Interviewer: The target is a bacterial GIY-YIG domain-containing protein: MENWTLTWTKLTPLEKKSVEALPNDLPGVYRLSYKAEDGNYYVFYVGKAEDINVRLSQHLSPNEDNVCIKNYISTKSCFFRYAKITESYIRDAAEKQMYKQHEPTCNDKEPDGRDDVKVNLT

The starting nanobody, numbered sequentially along its chain, is: QVQLQESGGGLVQAGGSLRLSCAASGTFFTNNYRGWYRQAPGKERELVAGIRRRRSPEYADSVKGRFTISRDNAKNTVYLQMNSLKPEDTAVYYCAVVRYNDGPNSGGISYWGQGTQVTVSS

The two are predicted to dock like this:
């Protein structure tokens, strides 16, 4: 059993200004949330990327292929948080763990990841 | 606000069947964990069956092969088909929805129905 401690960012508004402020070459995992009428934040998408800046910019662009993500971004107040992860197998495990915890609307398939690698999700 | 309404309980003879329903209203639920729990007098509430969006249902060992959980997303309803009922199945049955808030006060949020009585006579 491997255990890794990740540094998670605070919730940040999912908008062009905030994403443009991110470092380049930012490998890791992220999740997208919306603020609901009850004042809570619910995750609608989890992801991993070699460069989170690029991936989040894609989600905000008109060319975003995931219709579910487009719908949330266009109709809700959306936010993101991320954790930098250099090693691909740890990103895989983290993505699977986020998927299991949040069961996000916009993810169709459970990610492949090792069950013997654990990370903190907050 | 989430509201859950159980129905379908009642009195039945041992070996009989009942079908419980849990209709949900309010905030959307297809991505949430939905579960059936039961509580007999003087005992702690225990999990009976649980269902997630894209995973096989889970069951308590004591009900495997006899109970089936299913969902109808169009009606926002979860069912518990209870076959081969035994006196030890007598309890108040509660449905639950669990969501996970990813905001500043992160954590699981559980919503419970009022319960429906199931009584199995010998």
């Amino acid at each position: 059993m491997e255990n890794w401690t990740l540094t998670w960012t605070k919730l940040t508004p999912l908008e062009k200004k905030s994403v443009e402020a991110l470092p380049n070459d930012l490998p890791g995992v992220y999740r997208l949330s919306y603020k609901a009428e009850d004042g809570n934040y619910y995750v609608f998408y989890v992801g991993k990327a070699e460069d989170i800046n690029v991936r989040l910019s894609q989600h905000l662009s008109p060319n975003e292929d995931n219709v579910c993500i487009k719908n949330y971004i266009s109709t809700k107040s959306c936010f993101f948080r991320y954790a930098k992860i250099t090693e691909s197998y740890i990103r895989d495990a983290a993505e699977k763990q986020m998927y299991k915890q949040h069961e996000p609307t916009c993810n169709d398939k459970e990610p492949d990841g090792r069950d013997d690698v654990k990370v903190n999700l907050t | 606000q989430v509201q859950l309404q159980e129905s379908g309980g009642g009195l039945v003879q041992a070996g009989g069947s009942l079908r419980l329903s849990c209709a949900a209203s309010g905030t959307f639920f297809t991505n949430n964990y939905r579960g059936w729990y039961r509580q007999a007098p003087g005992k702690e509430r225990e999990l009976v069956a649980g269902i997630r969006r894209r995973r096989s249902p889970e069951y308590a060992d004591s009900v495997k092969g006899r109970f089936t959980i299913s969902r109808d997303n169009a009606k926002n309803t979860v069912y518990l088909q209870m076959n081969s009922l035994k006196p030890e199945d007598t309890a108040v049955y509660y449905c639950a929805v669990v969501r996970y808030n990813d905001g500043p006060n992160s954590g699981g949020i559980s919503y419970w129905g009022q319960g429906t009585q199931v009584t199995v006579s010998s």

Designer: Every structure and effect on binding here is computed, a presumably reasonable guess rather than a measurement.

Interviewer: What happens with leucine in place of the binder's Asn31, in CDR1, and phenylalanine in place of Tyr111, in CDR3?

Designer: The design ranks level with the start, which remains the incumbent. Leucine gives up the hydrogen bond to the target's Thr105, suggesting that bond is dispensable. Phenylalanine, like tyrosine, only grazes the target's Asp38 and Tyr42.

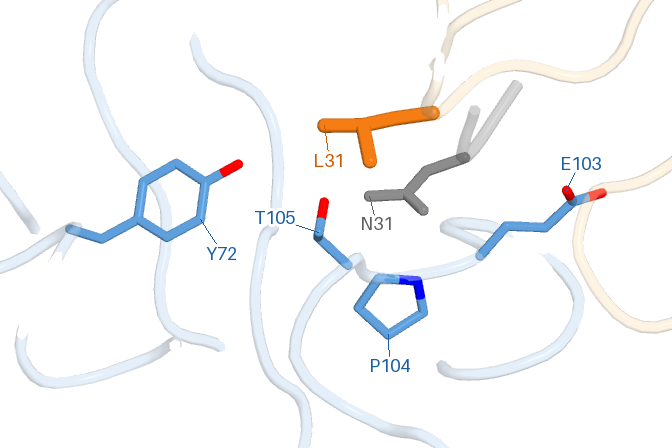
Leucine in place of Asn31 near the target's Glu103 and Thr105, with the old side chain gray, the new one orange and target residues blue. Here and below, any dashes link polar atoms that lie close in one sampled model; some don't hold up in repeat predictions, and the text doesn't count them.

Interviewer: And threonine in place of Asp102, in CDR3?

Designer: That is predicted to weaken binding severely, and is dropped. Aspartate forms salt bridges with the target's Arg31 and Arg81, lies against its Val43 and His102, and pairs backbones with its Tyr41. With threonine, no reliable pose emerges. Losing the negative charge between those arginines probably removes an anchor.

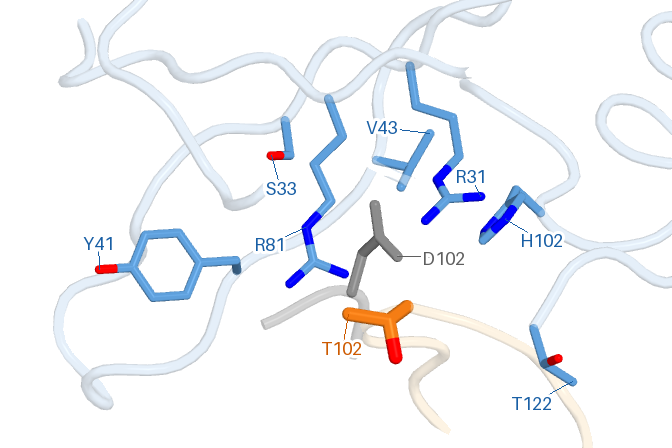
Threonine in place of Asp102, with the target's Arg31, Tyr41 and Arg81.

Interviewer: What about leucine in place of Tyr111?

Designer: The ranking hardly moves, so the incumbent stays. Tyrosine's faint contact with the target's Asp38 and Tyr42 fades, apparently at no cost.

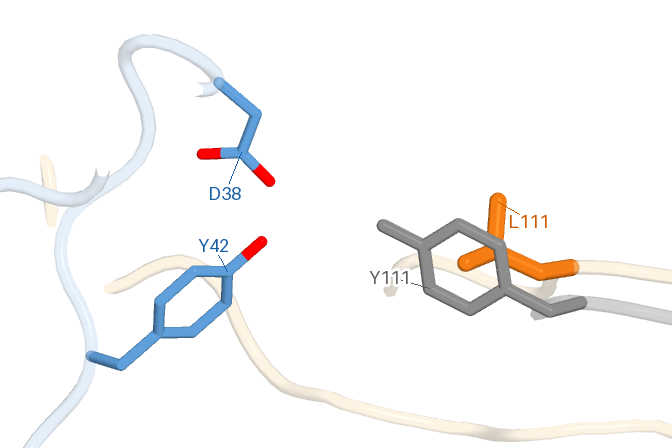
Leucine in place of Tyr111, with the target's Asp38 and Tyr42.

Interviewer: Suppose we put tyrosine in place of Phe29, in CDR1, and methionine in place of Arg99, in CDR3?

Designer: The pair is expected to help, and becomes the incumbent. Neither ring at 29 makes steady contact here. Arginine hydrogen-bonds to the target's Tyr34 and leans on its Tyr42, whereas methionine merely brushes Tyr42. The binder's Arg53 gains a backbone hydrogen bond to the target's Glu103. These contacts don't readily explain the gain, and neither substitution can be credited alone.

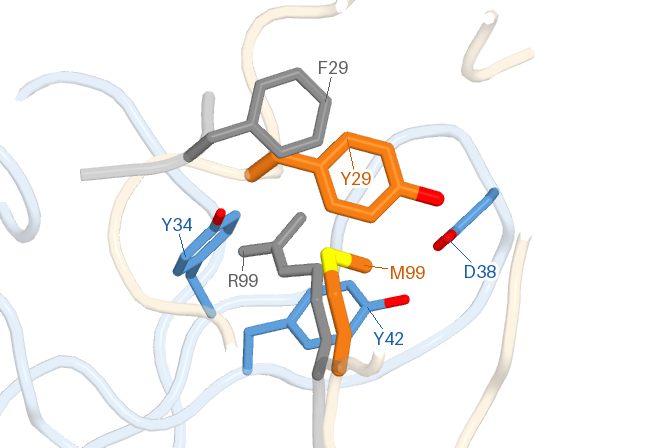
Tyrosine in place of Phe29 and methionine in place of Arg99, with the target's Tyr34, Asp38 and Tyr42.

Interviewer: How does valine fare in place of Arg54, in CDR2?

Designer: It ranks higher and is carried forward. In the incumbent, arginine scarcely reaches the target's helical Tyr99, while valine settles against it. A compact nonpolar group plausibly suits that aromatic surface.

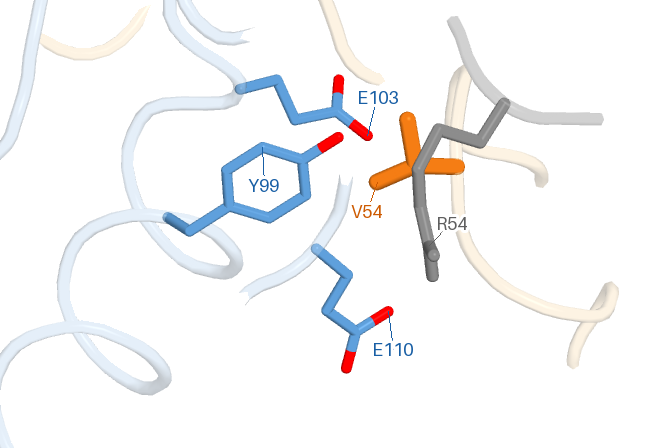
Valine in place of Arg54, with the target's Tyr99, Glu103 and Glu110.

Interviewer: What does aspartate do in place of Gly103, in CDR3?

Designer: It is expected to hurt badly, so glycine stays. Glycine skims the target's Leu11, Tyr41 and Arg81, while aspartate finds no lasting partner. The binder's Asn101 also shifts toward the target's Tyr42, losing its packing with Asn40 and its hydrogen bond to the Tyr41 backbone. The loop may need glycine's small size or backbone freedom.

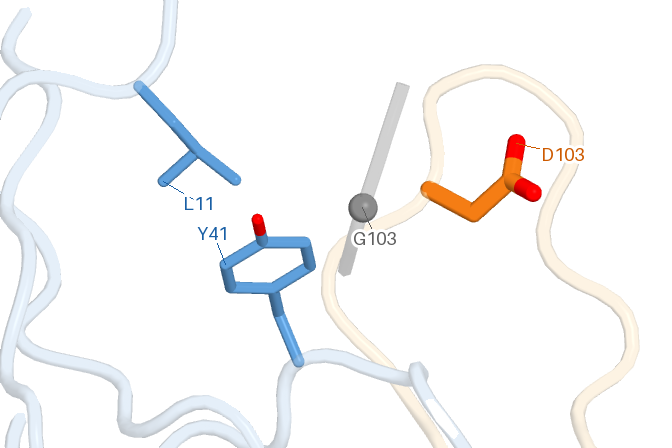
Aspartate in place of Gly103, with the target's Leu11 and Tyr41.

Interviewer: And proline in place of Asn32, in CDR1?

Designer: Binding is predicted to strengthen, making this the incumbent. Asparagine is only just in reach of the target's Glu103, and proline has no steady contact. The binder's Asn31 stops resting on Glu103, while its Arg55 gains a backbone hydrogen bond there. Any benefit seems indirect, perhaps from proline stiffening the loop.

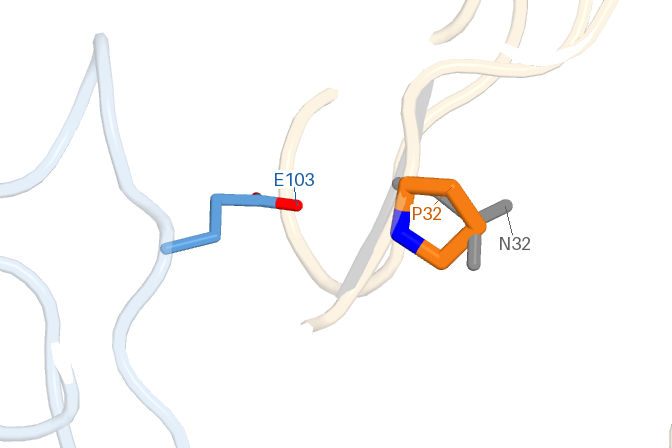
Proline in place of Asn32, with the target's Glu103.

Interviewer: What about threonine in place of Tyr29, with glutamate in place of Asp102?

Designer: That design ranks far lower and is discarded. In the current incumbent, Tyr29 lies across the target's Ala36, Glu37, Asp38 and Tyr42, its backbone bonding to Tyr34. Threonine trades all that for a backbone hydrogen bond to the target's Tyr72. Glutamate bridges the target's Arg31 and Arg81 but leaves His102, and the binder's Asn31 and Arg55 lose hydrogen bonds to the target's Glu103. The missing ring, the longer acid or both could be responsible.

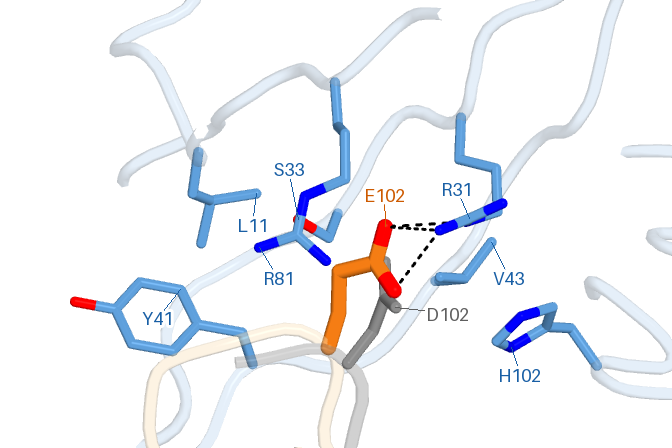
Glutamate in place of Asp102, with the target's Arg31, Arg81 and His102.

Interviewer: In CDR2, what comes of serine in place of Arg52 and arginine in place of Val54?

Designer: No real change is predicted, and the incumbent holds. Serine hydrogen-bonds to the target's Glu103, where arginine only rested. Arg54 keeps valine's contacts and adds hydrogen bonds to the target's Tyr99 and the backbones of Pro104 and Asn107. The binder's Arg55 swaps its backbone bond to Glu103 for a salt bridge, while its Arg53 lets go of Pro104. The added bonds bring no evident net benefit.

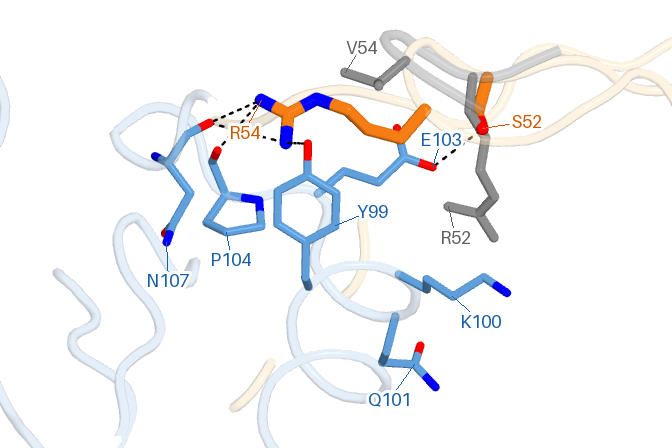
Serine in place of Arg52 and arginine in place of Val54, with the target's Tyr99, Glu103, Pro104 and Asn107.

Interviewer: And valine in place of Thr30, in CDR1, with phenylalanine in place of Tyr100, in CDR3?

Designer: Together they are expected to hurt, so neither is kept. Valine meets the target's Tyr42 as threonine does. Phenylalanine retains tyrosine's contact with the target's His102 but not Gln101, and the binder's Asp102 slips off the target's Arg31 and His102. Each substitution removes a hydroxyl, and I can't separate their effects.

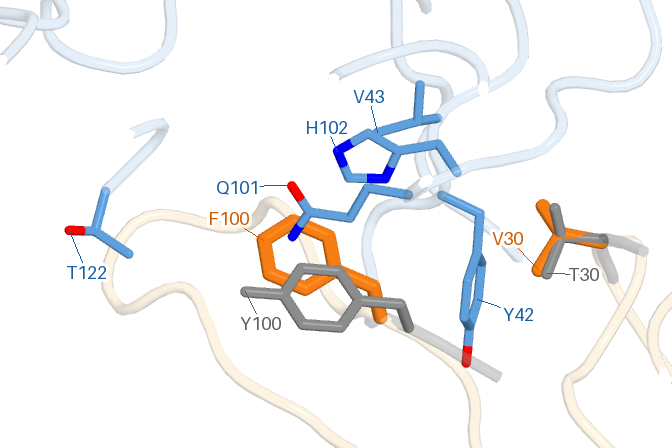
Valine in place of Thr30 and phenylalanine in place of Tyr100, with the target's Tyr42, Gln101 and His102.

Interviewer: What about just leucine in place of Tyr100?

Designer: It ranks lower, so tyrosine stays. Leucine still touches the target's Gln101 and His102, yet the binder's Asp102 again loses its packing with the target's Arg31 and His102, bonding to Ser33 instead. Since phenylalanine accompanies the same shift, tyrosine may help seat that aspartate.

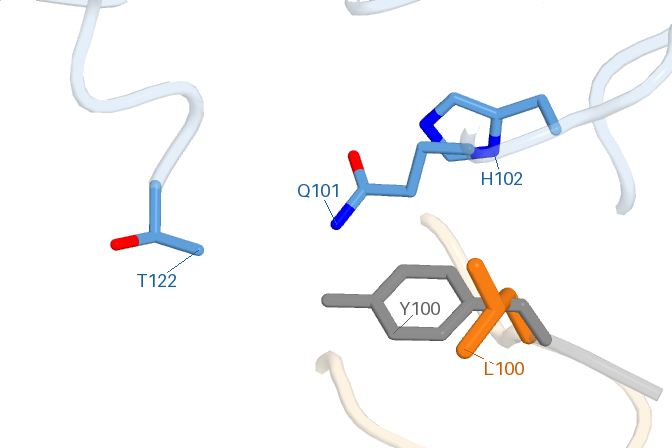
Leucine in place of Tyr100, with the target's Gln101, His102 and Thr122.

Interviewer: How does aspartate in place of Gly103 fare in the current incumbent?

Designer: It is predicted to weaken binding sharply, and is rejected. Glycine's light contacts vanish, the binder's Asn101 leaves the target's Asn40, and its Tyr100 leaves the target's His102. New salt bridges from the binder's Arg52 and Arg55 to the target's Glu103 apparently can't offset a disturbed CDR3.

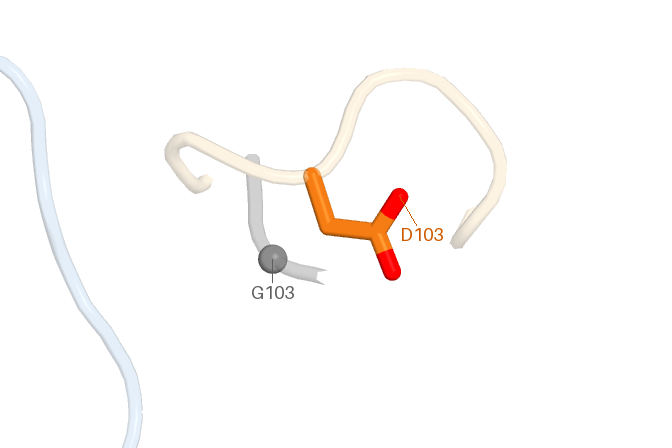
Aspartate in place of Gly103, with the old binder laid onto the new pose and no target residue close enough to draw.

Interviewer: And arginine in place of Val54, by itself?

Designer: It ranks about even, and valine is retained. Arginine keeps the backbone hydrogen bond to the target's Glu103 but loses valine's packing against Tyr99 and Glu103. Valine's earlier advantage doesn't recur, so it may depend on the surrounding residues.

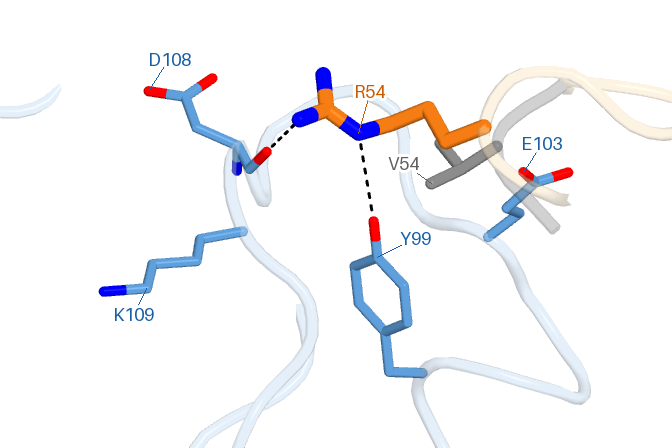
Arginine in place of Val54, with the target's Tyr99 and Glu103.

Interviewer: What of lysine in place of Arg53, in CDR2?

Designer: It is expected neither to help nor to hurt, and arginine stays. Lysine preserves the charge and the backbone hydrogen bond to the target's Glu103. Arginine's bond to the target's Pro104 backbone disappears and seems expendable.

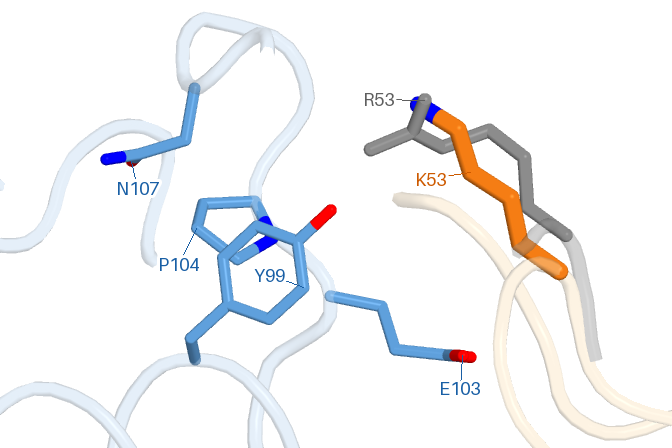
Lysine in place of Arg53, with the target's Glu103 and Pro104.

Interviewer: And serine in place of Arg52, with nothing else?

Designer: This ranks higher and takes over as incumbent. Arginine merely lies against the target's Glu103, whereas serine hydrogen-bonds to it, and the binder's Arg55 exchanges its backbone bond for a salt bridge to that glutamate. A small hydroxyl donor may leave room for that pairing. The same contacts bring no gain alongside Arg54, so context appears to matter.

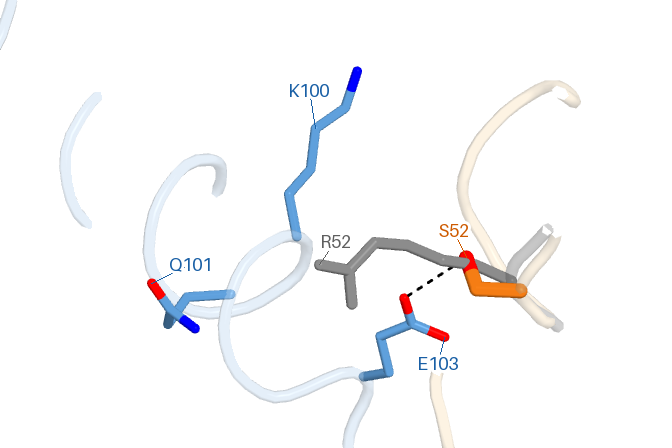
Serine in place of Arg52, with the target's Lys100, Gln101 and Glu103.

Interviewer: What about glutamate in place of Ser52?

Designer: A large loss of binding is predicted, so serine remains. The hydrogen bond gives way to a negative charge pressed against the target's Glu103. The binder's Arg55 loses its salt bridge there and Val54 its packing, consistent with repulsion.

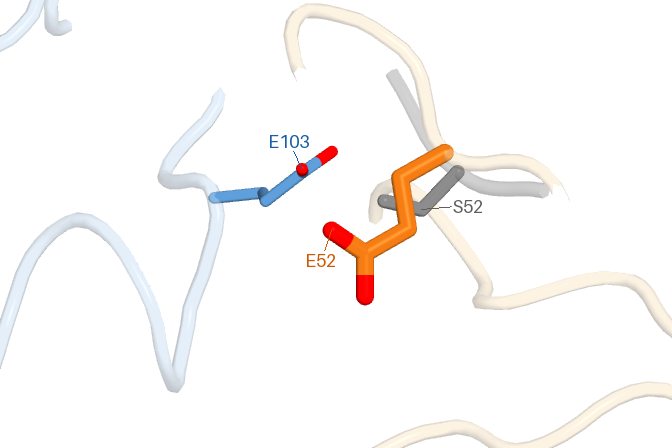
Glutamate in place of Ser52, with the target's Glu103.

Interviewer: And asparagine in place of Tyr111?

Designer: The ranking is essentially unchanged, as is the incumbent. Tyrosine's glancing contact with the target's Asp38 goes, as does the backbone bond from the binder's Val54 to the target's Glu103. As with phenylalanine and leucine, position 111 looks peripheral.

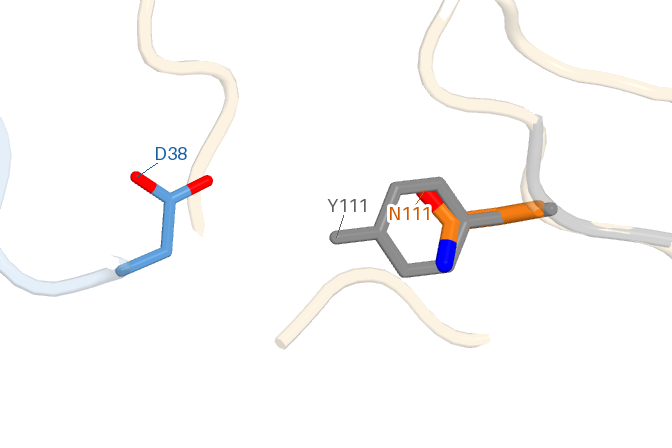
Asparagine in place of Tyr111, with the target's Asp38.

Interviewer: Which design is best overall?

Designer: The one carrying Tyr29, Pro32, Ser52, Val54 and Met99. It ranks far higher than the start, with a confidently predicted interface.

Its sequence is: QVQLQESGGGLVQAGGSLRLSCAASGTFYTNPYRGWYRQAPGKERELVAGISRVRSPEYADSVKGRFTISRDNAKNTVYLQMNSLKPEDTAVYYCAVVMYNDGPNSGGISYWGQGTQVTVSS

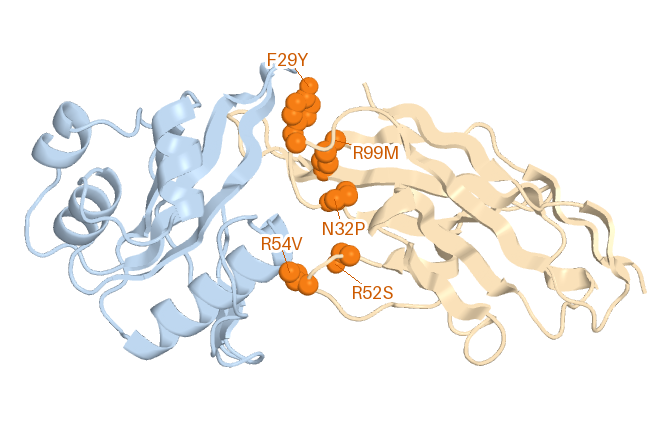
The final complex, with the target pale blue, the binder pale orange and side chains that differ from the start as orange spheres.

Interviewer: So what does this target want from a binder?

Designer: The predictions favor a CDR3 that pairs backbones with the target's strand at Tyr41 and places Asp102 between the target's Arg31 and Arg81. Around that aspartate, they favor the binder's Tyr100 against the target's Gln101 and His102, Asn101 hydrogen-bonded to the target's Asn40, and glycine at 103.

In CDR2, they favor small, polar Ser52 and positive Arg55 around the target's Glu103, with Val54 against the target's Tyr99. In CDR1, the best design has proline at 32 and spreads Tyr29 over the target's Ala36 to Asp38 and Tyr42, though that tyrosine's contribution is never isolated. The binder's position 111 tolerates varied side chains, and 53 accepts lysine or arginine.

The predictions argue against an acid at the binder's 52 or 103, replacing its Tyr100 with a purely nonpolar side chain, and giving up its aspartate at 102.